The target was a HIT domain-containing protein from Bacillota.

Target sequence: MKCIFCSCIETSQILAETDHFILVYDINPIQKGHLLIISKQHYENIREVPKQVLVELILLEQQVTEIIETNFDVLGVTVMQNNGRVMDEGTHFHVHIIPRYTDDCFWANQKVKQHELLQEQLSHYLKEQLHPGFQ

Starting minibinder: GYEGLSKKEREKESRKILRAFKKEAKAILKDKKKTAEEKDEDLQEAGRDAKTELREVGYDFKSSYRFFRIRRKANKEVEKAEKREAKQ

This is the structural model for those sequences.
């Protein structure tokens, strides 16, 4: 299976690189400065990402957030990721970093059709299946 | 969504969507009345609309790659326009 992130990122697009990630601009940004942190390895879900790679990711997110907030007049930064089949076809695991502004209508423009999810069951499974504490 | 569409029907609809998006992107880029920033904003909206349509059809890698190429090329044209404006 072909993947745009595996084979089609040009070196000139890479703003920064860590051991397991690259940083690029989103080609179809929702806001100026919309960045992607893309895993070098083809993961299709956060569930596949090794613990040490997840730590590297969080630290990179922290640094990029700090750079944006300290150098630009933004309200803050939204960090988000898709997992599973909601992730765009032909991509792999990546994290969006989006500069946010008071009047950007980010949430107001979301038209989310409500679907059924039994929240009492979700609460039950979280209480039953999450591992308490840290590793 | 794409329920009830065969693979071939999804491919056909995806091609129509991408043709329309490419045509729209070219028109945006050629609009001499717009600044580079205005073109970038219009491309963002057009790209989001095209992606929404592609998701409803259930597009594949070929369509994703074609979207990527169209958008990347358009971004390079906006960058050129930004540089020209900065020199004025």
């Amino acid at each position: 299976m072909k993947c745009i992130f595996c084979s089609c990122i040009e070196t000139s697009q890479i703003l920064a690189e860590t051991d397991h990630f690259i940083l690029v601009y989103d080609i179809n940004p929702i806001q100026k400065g919309h960045l992607l942190i893309i895993s070098k390895q083809h993961y299709e879900n956060i569930r596949e990402v090794p613990k040490q790679v997840l730590v590297e990711l969080i630290l990179l997110e922290q640094q990029v957030t700090e750079i944006i907030e300290t150098n630009f007049d933004v309200l803050g930064v939204t960090v988000m990721q898709n997992n599973g089949r909601v992730m765009d076809e032909g991509t792999h695991f990546h994290v969006h970093i989006i500069p946010r502004y008071t009047d950007d209508c980010f949430w107001a423009n979301q038209k989310v059709k409500q679907h059924e999810l039994l929240q009492e069951q979700l609460s039950h499974y979280l209480k039953e299946q999450l591992h308490p504490g840290f590793q | 969504g794409y329920e009830g569409l065969s693979k071939k029907e999804r491919e056909k609809e995806s091609r129509k969507i991408l043709r329309a998006f490419k045509k729209e992107a070219k028109a945006i880029l050629k609009d001499k009345k717009k600044t580079a920033e205005e073109k970038d904003e219009d491309l963002q909206e057009a790209g989001r609309d095209a992606k929404t349509e592609l998701r409803e059809v259930g597009y594949d890698f070929k369509s994703s790659y074609r979207f990527f190429r169209i958008r990347r090329k358009a971004n390079k044209e906006v960058e050129k326009a930004e540089k020209r404006e900065a020199k004025q």

Every structure and outcome here reflects how a computer model saw the interface, and none was measured in a lab.

The first candidate carried Y59->R and D60->R, and it was predicted to bind far more weakly than the starting design. In that binder loop, Y59 had rested against the target's E89, while D60 only grazed it. Arginines beside a glutamate look attractive, but no reliable bound structure emerged. Added positive charge may have been a poor substitute for the ring's packing.

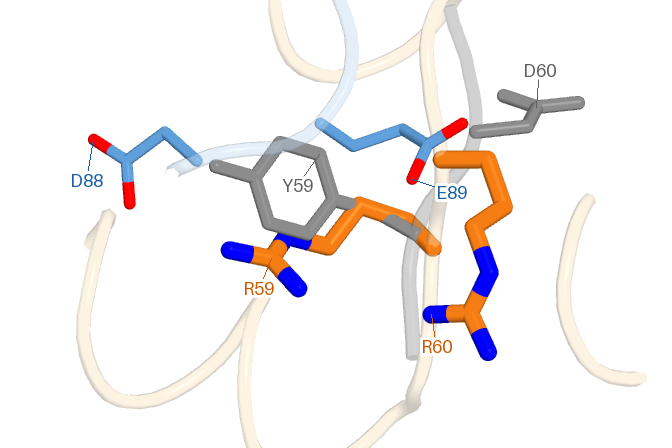
Y59->R and D60->R are overlaid on the earlier pose near target D88 and E89, with old side chains gray, new ones orange and target residues blue. Dashes in these pictures mark polar contacts in a single prediction; a bond that most other predictions lack is treated as absent in the text.

With K51->H and N75->F, the next candidate was expected to be a much weaker binder than the starting design. K51, on the binder's second helix, had formed a salt bridge with target D88, and N75, on the third, had hydrogen bonded to the backbone of target I27. Histidine is short and mostly neutral, and phenylalanine's ring cannot make that hydrogen bond, so either loss could explain the uncertain placement.

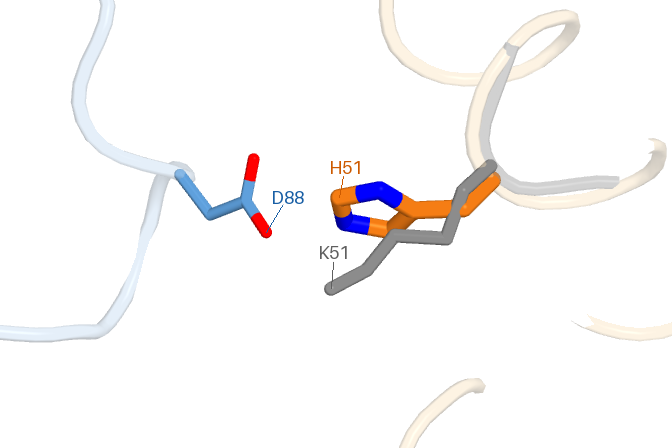
K51->H is overlaid on the earlier pose beside target D88.

Q44->L and F61->L gave a candidate predicted to bind more tightly than the starting design. On the second helix, Q44 had touched target P29, whereas leucine also reached I30 and Q31, plausibly suiting this partly nonpolar loop. On the third helix, position 61 traded target K2, C3, I4 and G90 for M1 and E89. The binder's Y65 also gained packing and a backbone hydrogen bond with target K2, and the backbone of binder G47 bonded to target N28. Neither edit could be credited alone, and both were carried forward as the current lead.

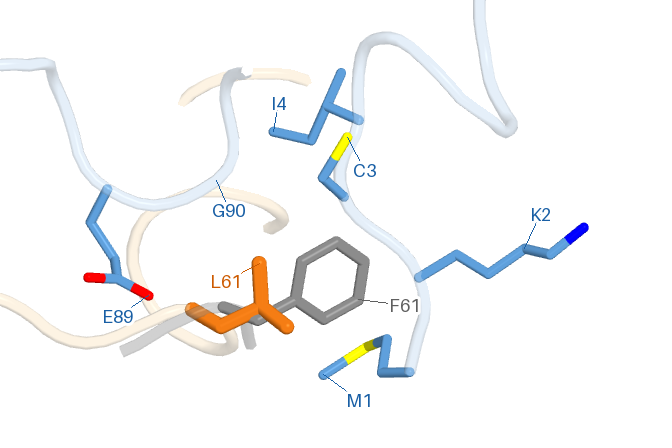
F61->L is shown with target M1, K2, C3, I4, E89 and G90.

Next came L61->E and F68->R, expected to make a far weaker binder than the current lead. L61 had lain against target M1 and E89, and F68, further along the third helix, had covered target I4, C8 and I27. The new placement was unreliable, perhaps because one edit put an acid beside an acid and the other put a charge on a greasy patch.

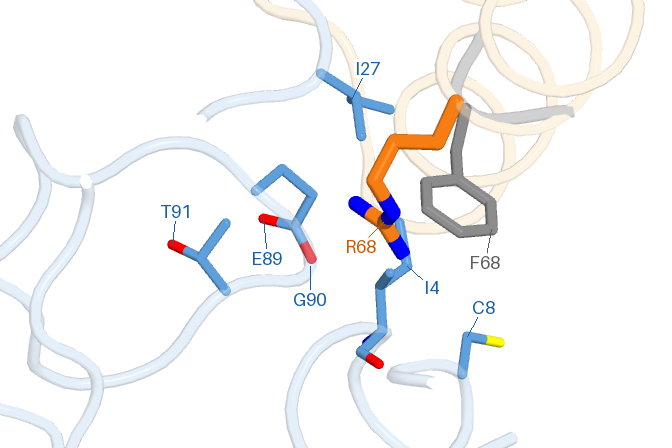
F68->R is overlaid on the earlier pose with target I4, C8, I27, E89, G90 and T91.

The candidate with L61->F and R71->Q was also predicted to bind much more weakly. The first edit restored the original ring where leucine had met target M1 and E89. The second shortened a third-helix arginine that had packed along target I27 and N28 and hydrogen bonded to N28. Glutamine may have lacked the reach, but without a trustworthy pose the two effects could not be separated.

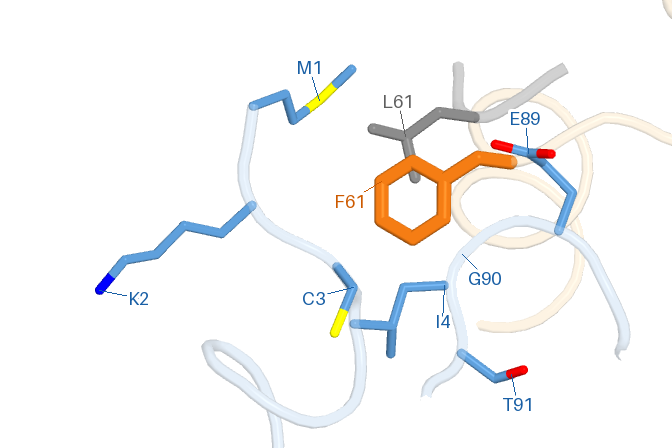
L61->F is overlaid on the earlier pose near target M1 to I4 and E89 to T91.

F68->L with R71->M produced what was expected to be a much weaker binder, with no dependable pose. Leucine offered less surface than F68 had spread over target I4, C8 and I27. Methionine kept some of R71's length but could not donate its hydrogen bond to target N28. Simply being hydrophobic was apparently not enough for this pair.

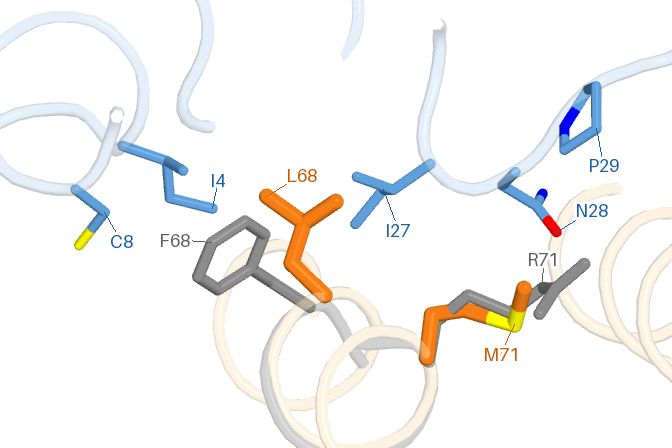
F68->L and R71->M are overlaid on the earlier pose with target I4, C8, I27, N28 and P29.

After E41->S and Y65->F, the candidate was predicted to bind more weakly than the current lead, though the drop was not drastic. On the second helix, E41's salt bridge to target K32 became a serine hydrogen bond. On the third, Y65 had packed against target M1, K2, I4 and C8 and hydrogen bonded to S7 and the K2 backbone. Phenylalanine still sat on I4 and C8 and picked up C3, but lost the rest. Binder Y59 also left target E89. The missing charge and the missing hydroxyl were both plausible causes.

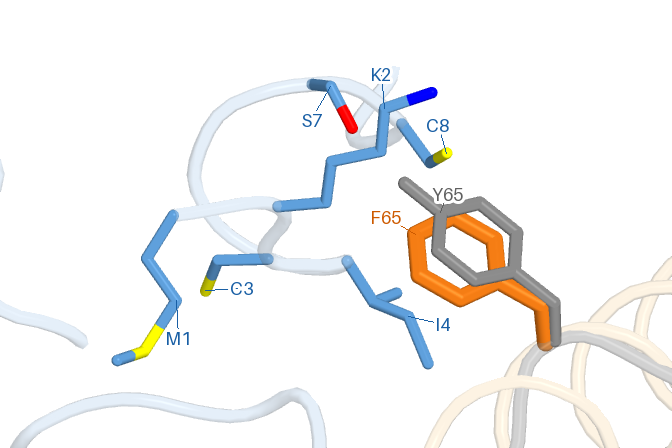
Y65->F is shown with target M1, K2, C3, I4, S7 and C8.

Pairing S64->K with Y65->F gave a candidate expected to be a far weaker binder. S64, on the third helix, had nestled against target E89 and hydrogen bonded to its backbone. This time the model could not place the binder with confidence. Since F65 had allowed a pose in the previous candidate, I would suspect the long lysine of crowding a spot that fit serine.

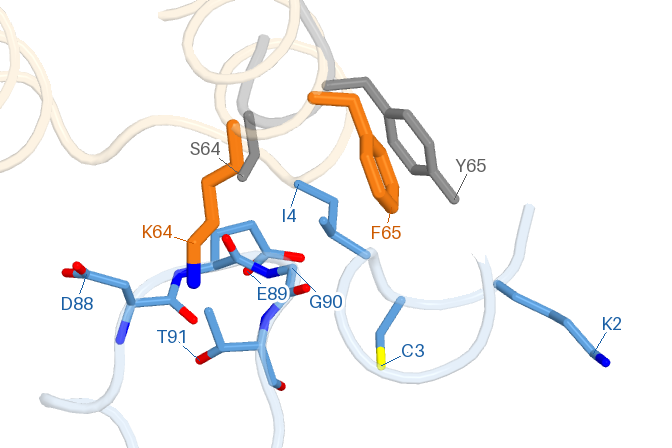
S64->K and Y65->F are overlaid on the earlier pose near target K2 to I4 and D88 to T91.

Much weaker binding was predicted for E37->S with Y59->K. Serine removed the salt bridge from E37, on the binder's second helix, to target K32, and lysine replaced the ring lying on target E89. No convincing pose remained. As with arginine, a positive charge at 59 did not seem to help, although the lost bridge could also have been responsible.

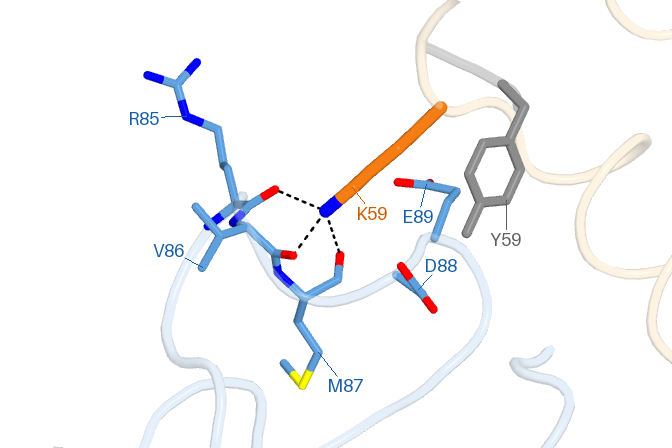
Y59->K is shown with target R85, V86, M87, D88 and E89.

The candidate carrying G47->Y and F67->H was expected to be a far weaker binder. Both positions had faced target N28, with G47 hydrogen bonding through its backbone and F67 packing from the third helix. A bulky tyrosine may have blocked the close approach that glycine allowed, and histidine made the other contact smaller and more polar. The pose was too uncertain to tell which mattered.

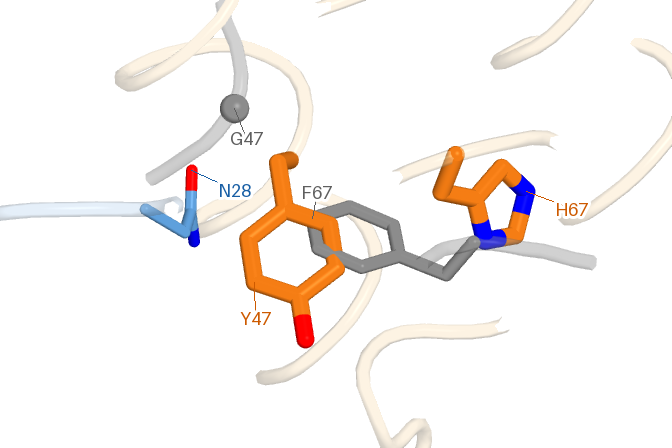
G47->Y and F67->H are overlaid on the earlier pose around target N28.

With K51->Q and Y59->F, binding was predicted to be much weaker. K51 had packed against target D88 in the current lead, while glutamine hydrogen bonded to N28 instead. The ring at 59 shifted from target E89 to D88, and binder L44 lost target Q31. Removing a positive charge and a hydroxyl beside an acidic loop may have hurt, but these modest rearrangements did not fully explain so large a drop.

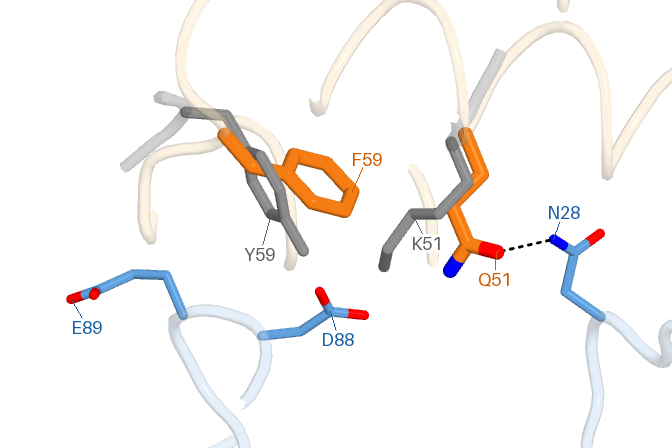
K51->Q and Y59->F are shown with target N28, D88 and E89.

Y65->M and R71->P made a candidate expected to be a much weaker binder, without a credible pose. Methionine lacked the ring and hydroxyl that Y65 had presented to the target's N-terminal stretch. Proline removed R71's grip on target I27 and N28, and probably distorted the third helix as well.

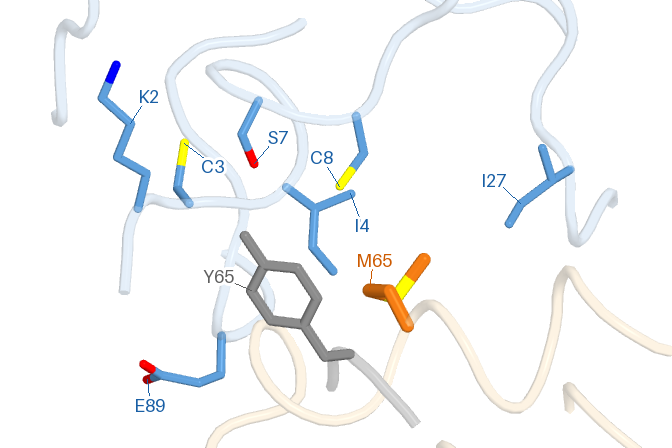
Y65->M is overlaid on the earlier pose with target K2, C3, I4, S7, C8, I27 and E89.

The candidate with K51->R and Y65->R was predicted to bind far more weakly, and its placement was unresolved. Position 51 kept its positive charge, which had sat beside target D88. The harsher change was arguably at 65, where a charged chain replaced a ring lying on target M1, I4 and C8, close to the positive K2.

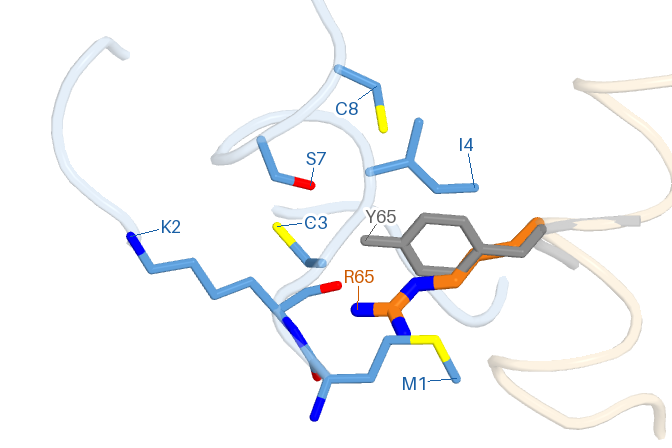
Y65->R is overlaid on the earlier pose with target M1, K2, C3, I4, S7 and C8.

R55->K together with F67->N was expected to yield a far weaker binder. R55, on the second helix, had formed a salt bridge with target D88, and lysine kept the charge with less reach and fewer hydrogen bond donors. Asparagine removed the ring that had leaned on target N28. Either could have mattered, as no reliable structure showed replacement contacts.

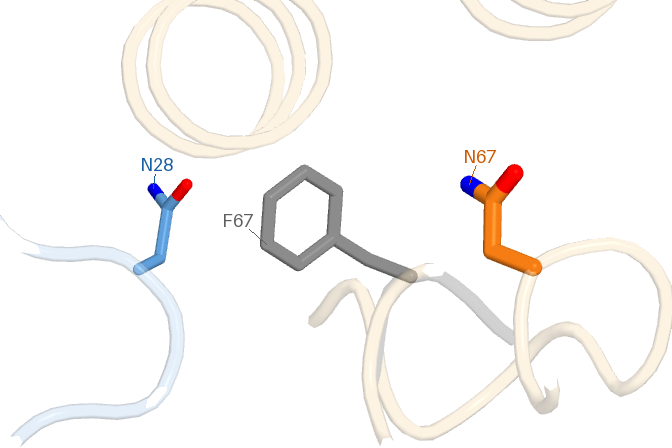
F67->N is overlaid on the earlier pose beside target N28.

Combining Y65->R and F68->R gave a candidate predicted to bind much more weakly. These rings, a helical turn apart, had jointly covered target I4 and C8, with F68 extending to I27. Burying arginines there would be costly, which probably explained why the model found no settled pose.

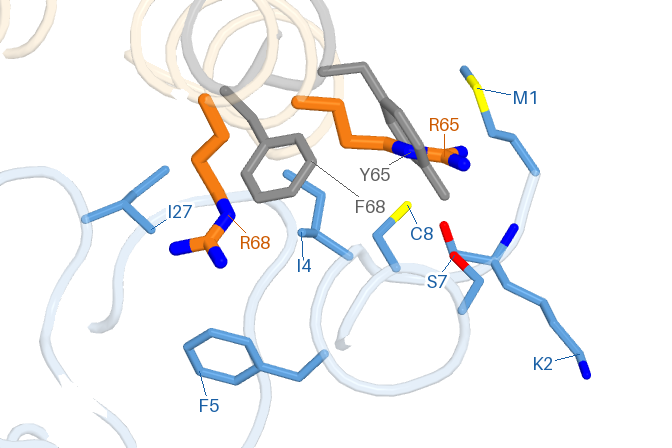
Y65->R and F68->R are overlaid on the earlier pose with target M1, K2, I4, F5, S7, C8 and I27.

L44->M and R48->F gave a candidate expected to be a stronger binder than the current lead. On the second helix, methionine kept leucine's contacts with target P29 and Q31, gave up I30 and reached K32. Phenylalanine packed on I30, as R48 had. A nonpolar ring plausibly suited that isoleucine better, while flexible methionine could stretch along the loop. Their separate contributions were unknown, and both were kept in the new current lead.

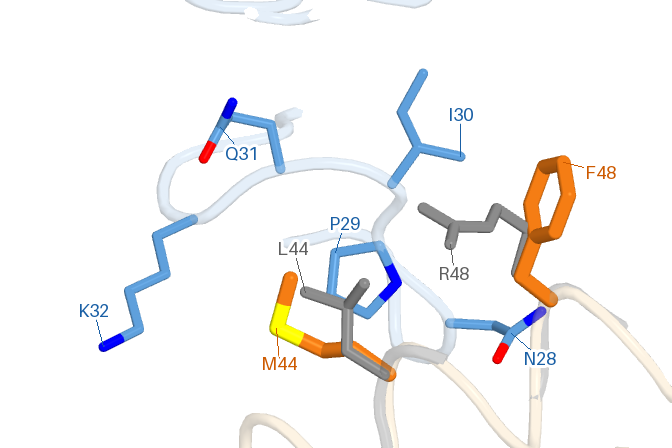
L44->M and R48->F are shown with target N28, P29, I30, Q31 and K32.

On that background, L61->F and Y65->R were predicted to make binding far weaker. The edits enlarged the leucine touching target M1 and E89 and removed the tyrosine whose packing and hydrogen bonds had held the target's N-terminal stretch. As with the other R65 candidates, no trustworthy pose emerged, though that edit was never tested alone.

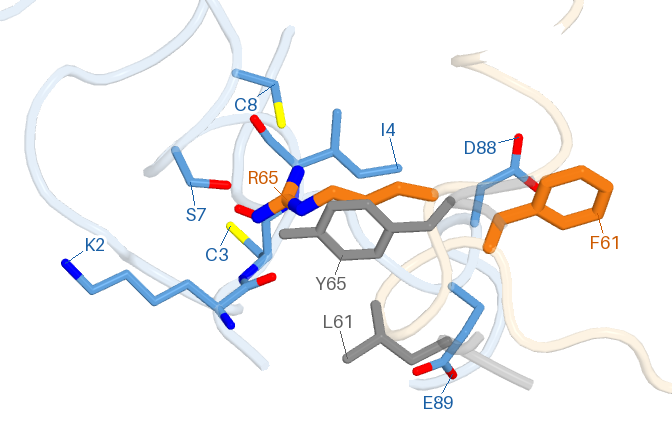
L61->F and Y65->R are overlaid on the earlier pose with target K2, C3, I4, S7, C8, D88 and E89.

The candidate with E37->T and L61->F was expected to be a much weaker binder than the current lead. Threonine only brushed target K32, where E37 had made a salt bridge. F61 left target M1 and E89 for K2, C3 and G90, much as in the starting design. Binder Y59 gained target D88 and binder R72 gained I27, but M44 lost Q31 and K32, and G47 lost its bond to N28. The larger ring, the missing charge or both may have shifted the second helix.

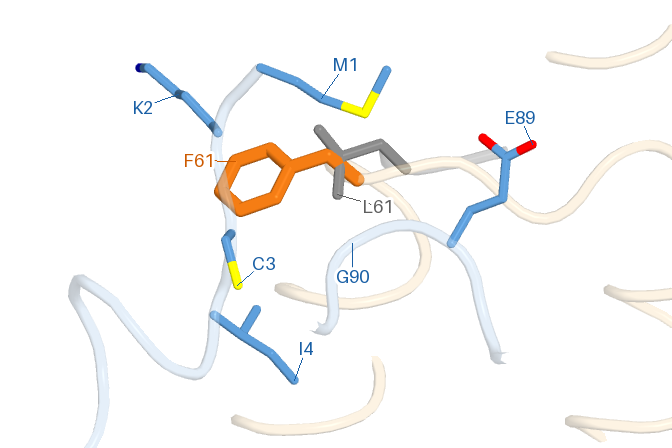
L61->F is shown with target M1, K2, C3, I4, E89 and G90.

The best design overall therefore carried Q44->M, R48->F and F61->L. It had a confidently modelled interface and was predicted to bind far more tightly than the starting design.

Final minibinder: GYEGLSKKEREKESRKILRAFKKEAKAILKDKKKTAEEKDEDLMEAGFDAKTELREVGYDLKSSYRFFRIRRKANKEVEKAEKREAKQ

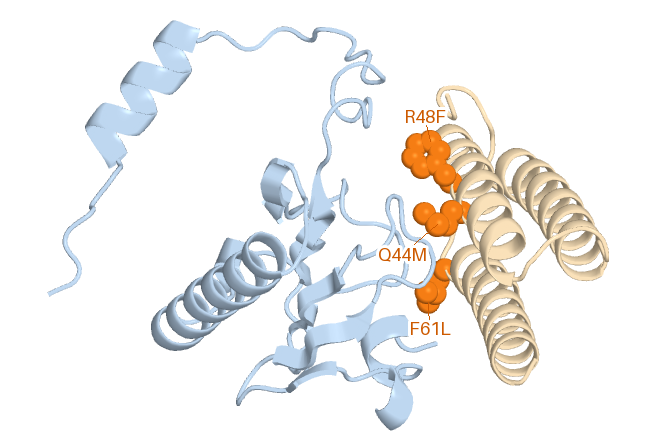
The final complex shows the target in pale blue and the binder in pale orange, with side chains that differ from the start as orange spheres.

Since edits always came in pairs, the preferences at single positions remain inferences. The predictions favored nonpolar M44 and F48 on the target's P29 to K32 loop, and leucine at binder position 61 beside target M1 and E89. They favored aromatic Y65 and F68 over target I4 and C8, with the tyrosine also able to hydrogen bond. Around target I27 and N28, they favored tiny G47, aromatic F67 and the hydrogen bond donors R71 and N75. Beside target E89, they favored Y59 and a small, polar S64.

The preferred design also matched charges, with binder E37 and E41 facing target K32, binder K51 and R55 facing D88, and the unedited R72 and K76 facing E10. The predictions argued against charged residues at 59, 61, 65 or 68, bulk at 47 or 64, proline in the third helix, and giving up existing salt bridges or hydrogen bonds.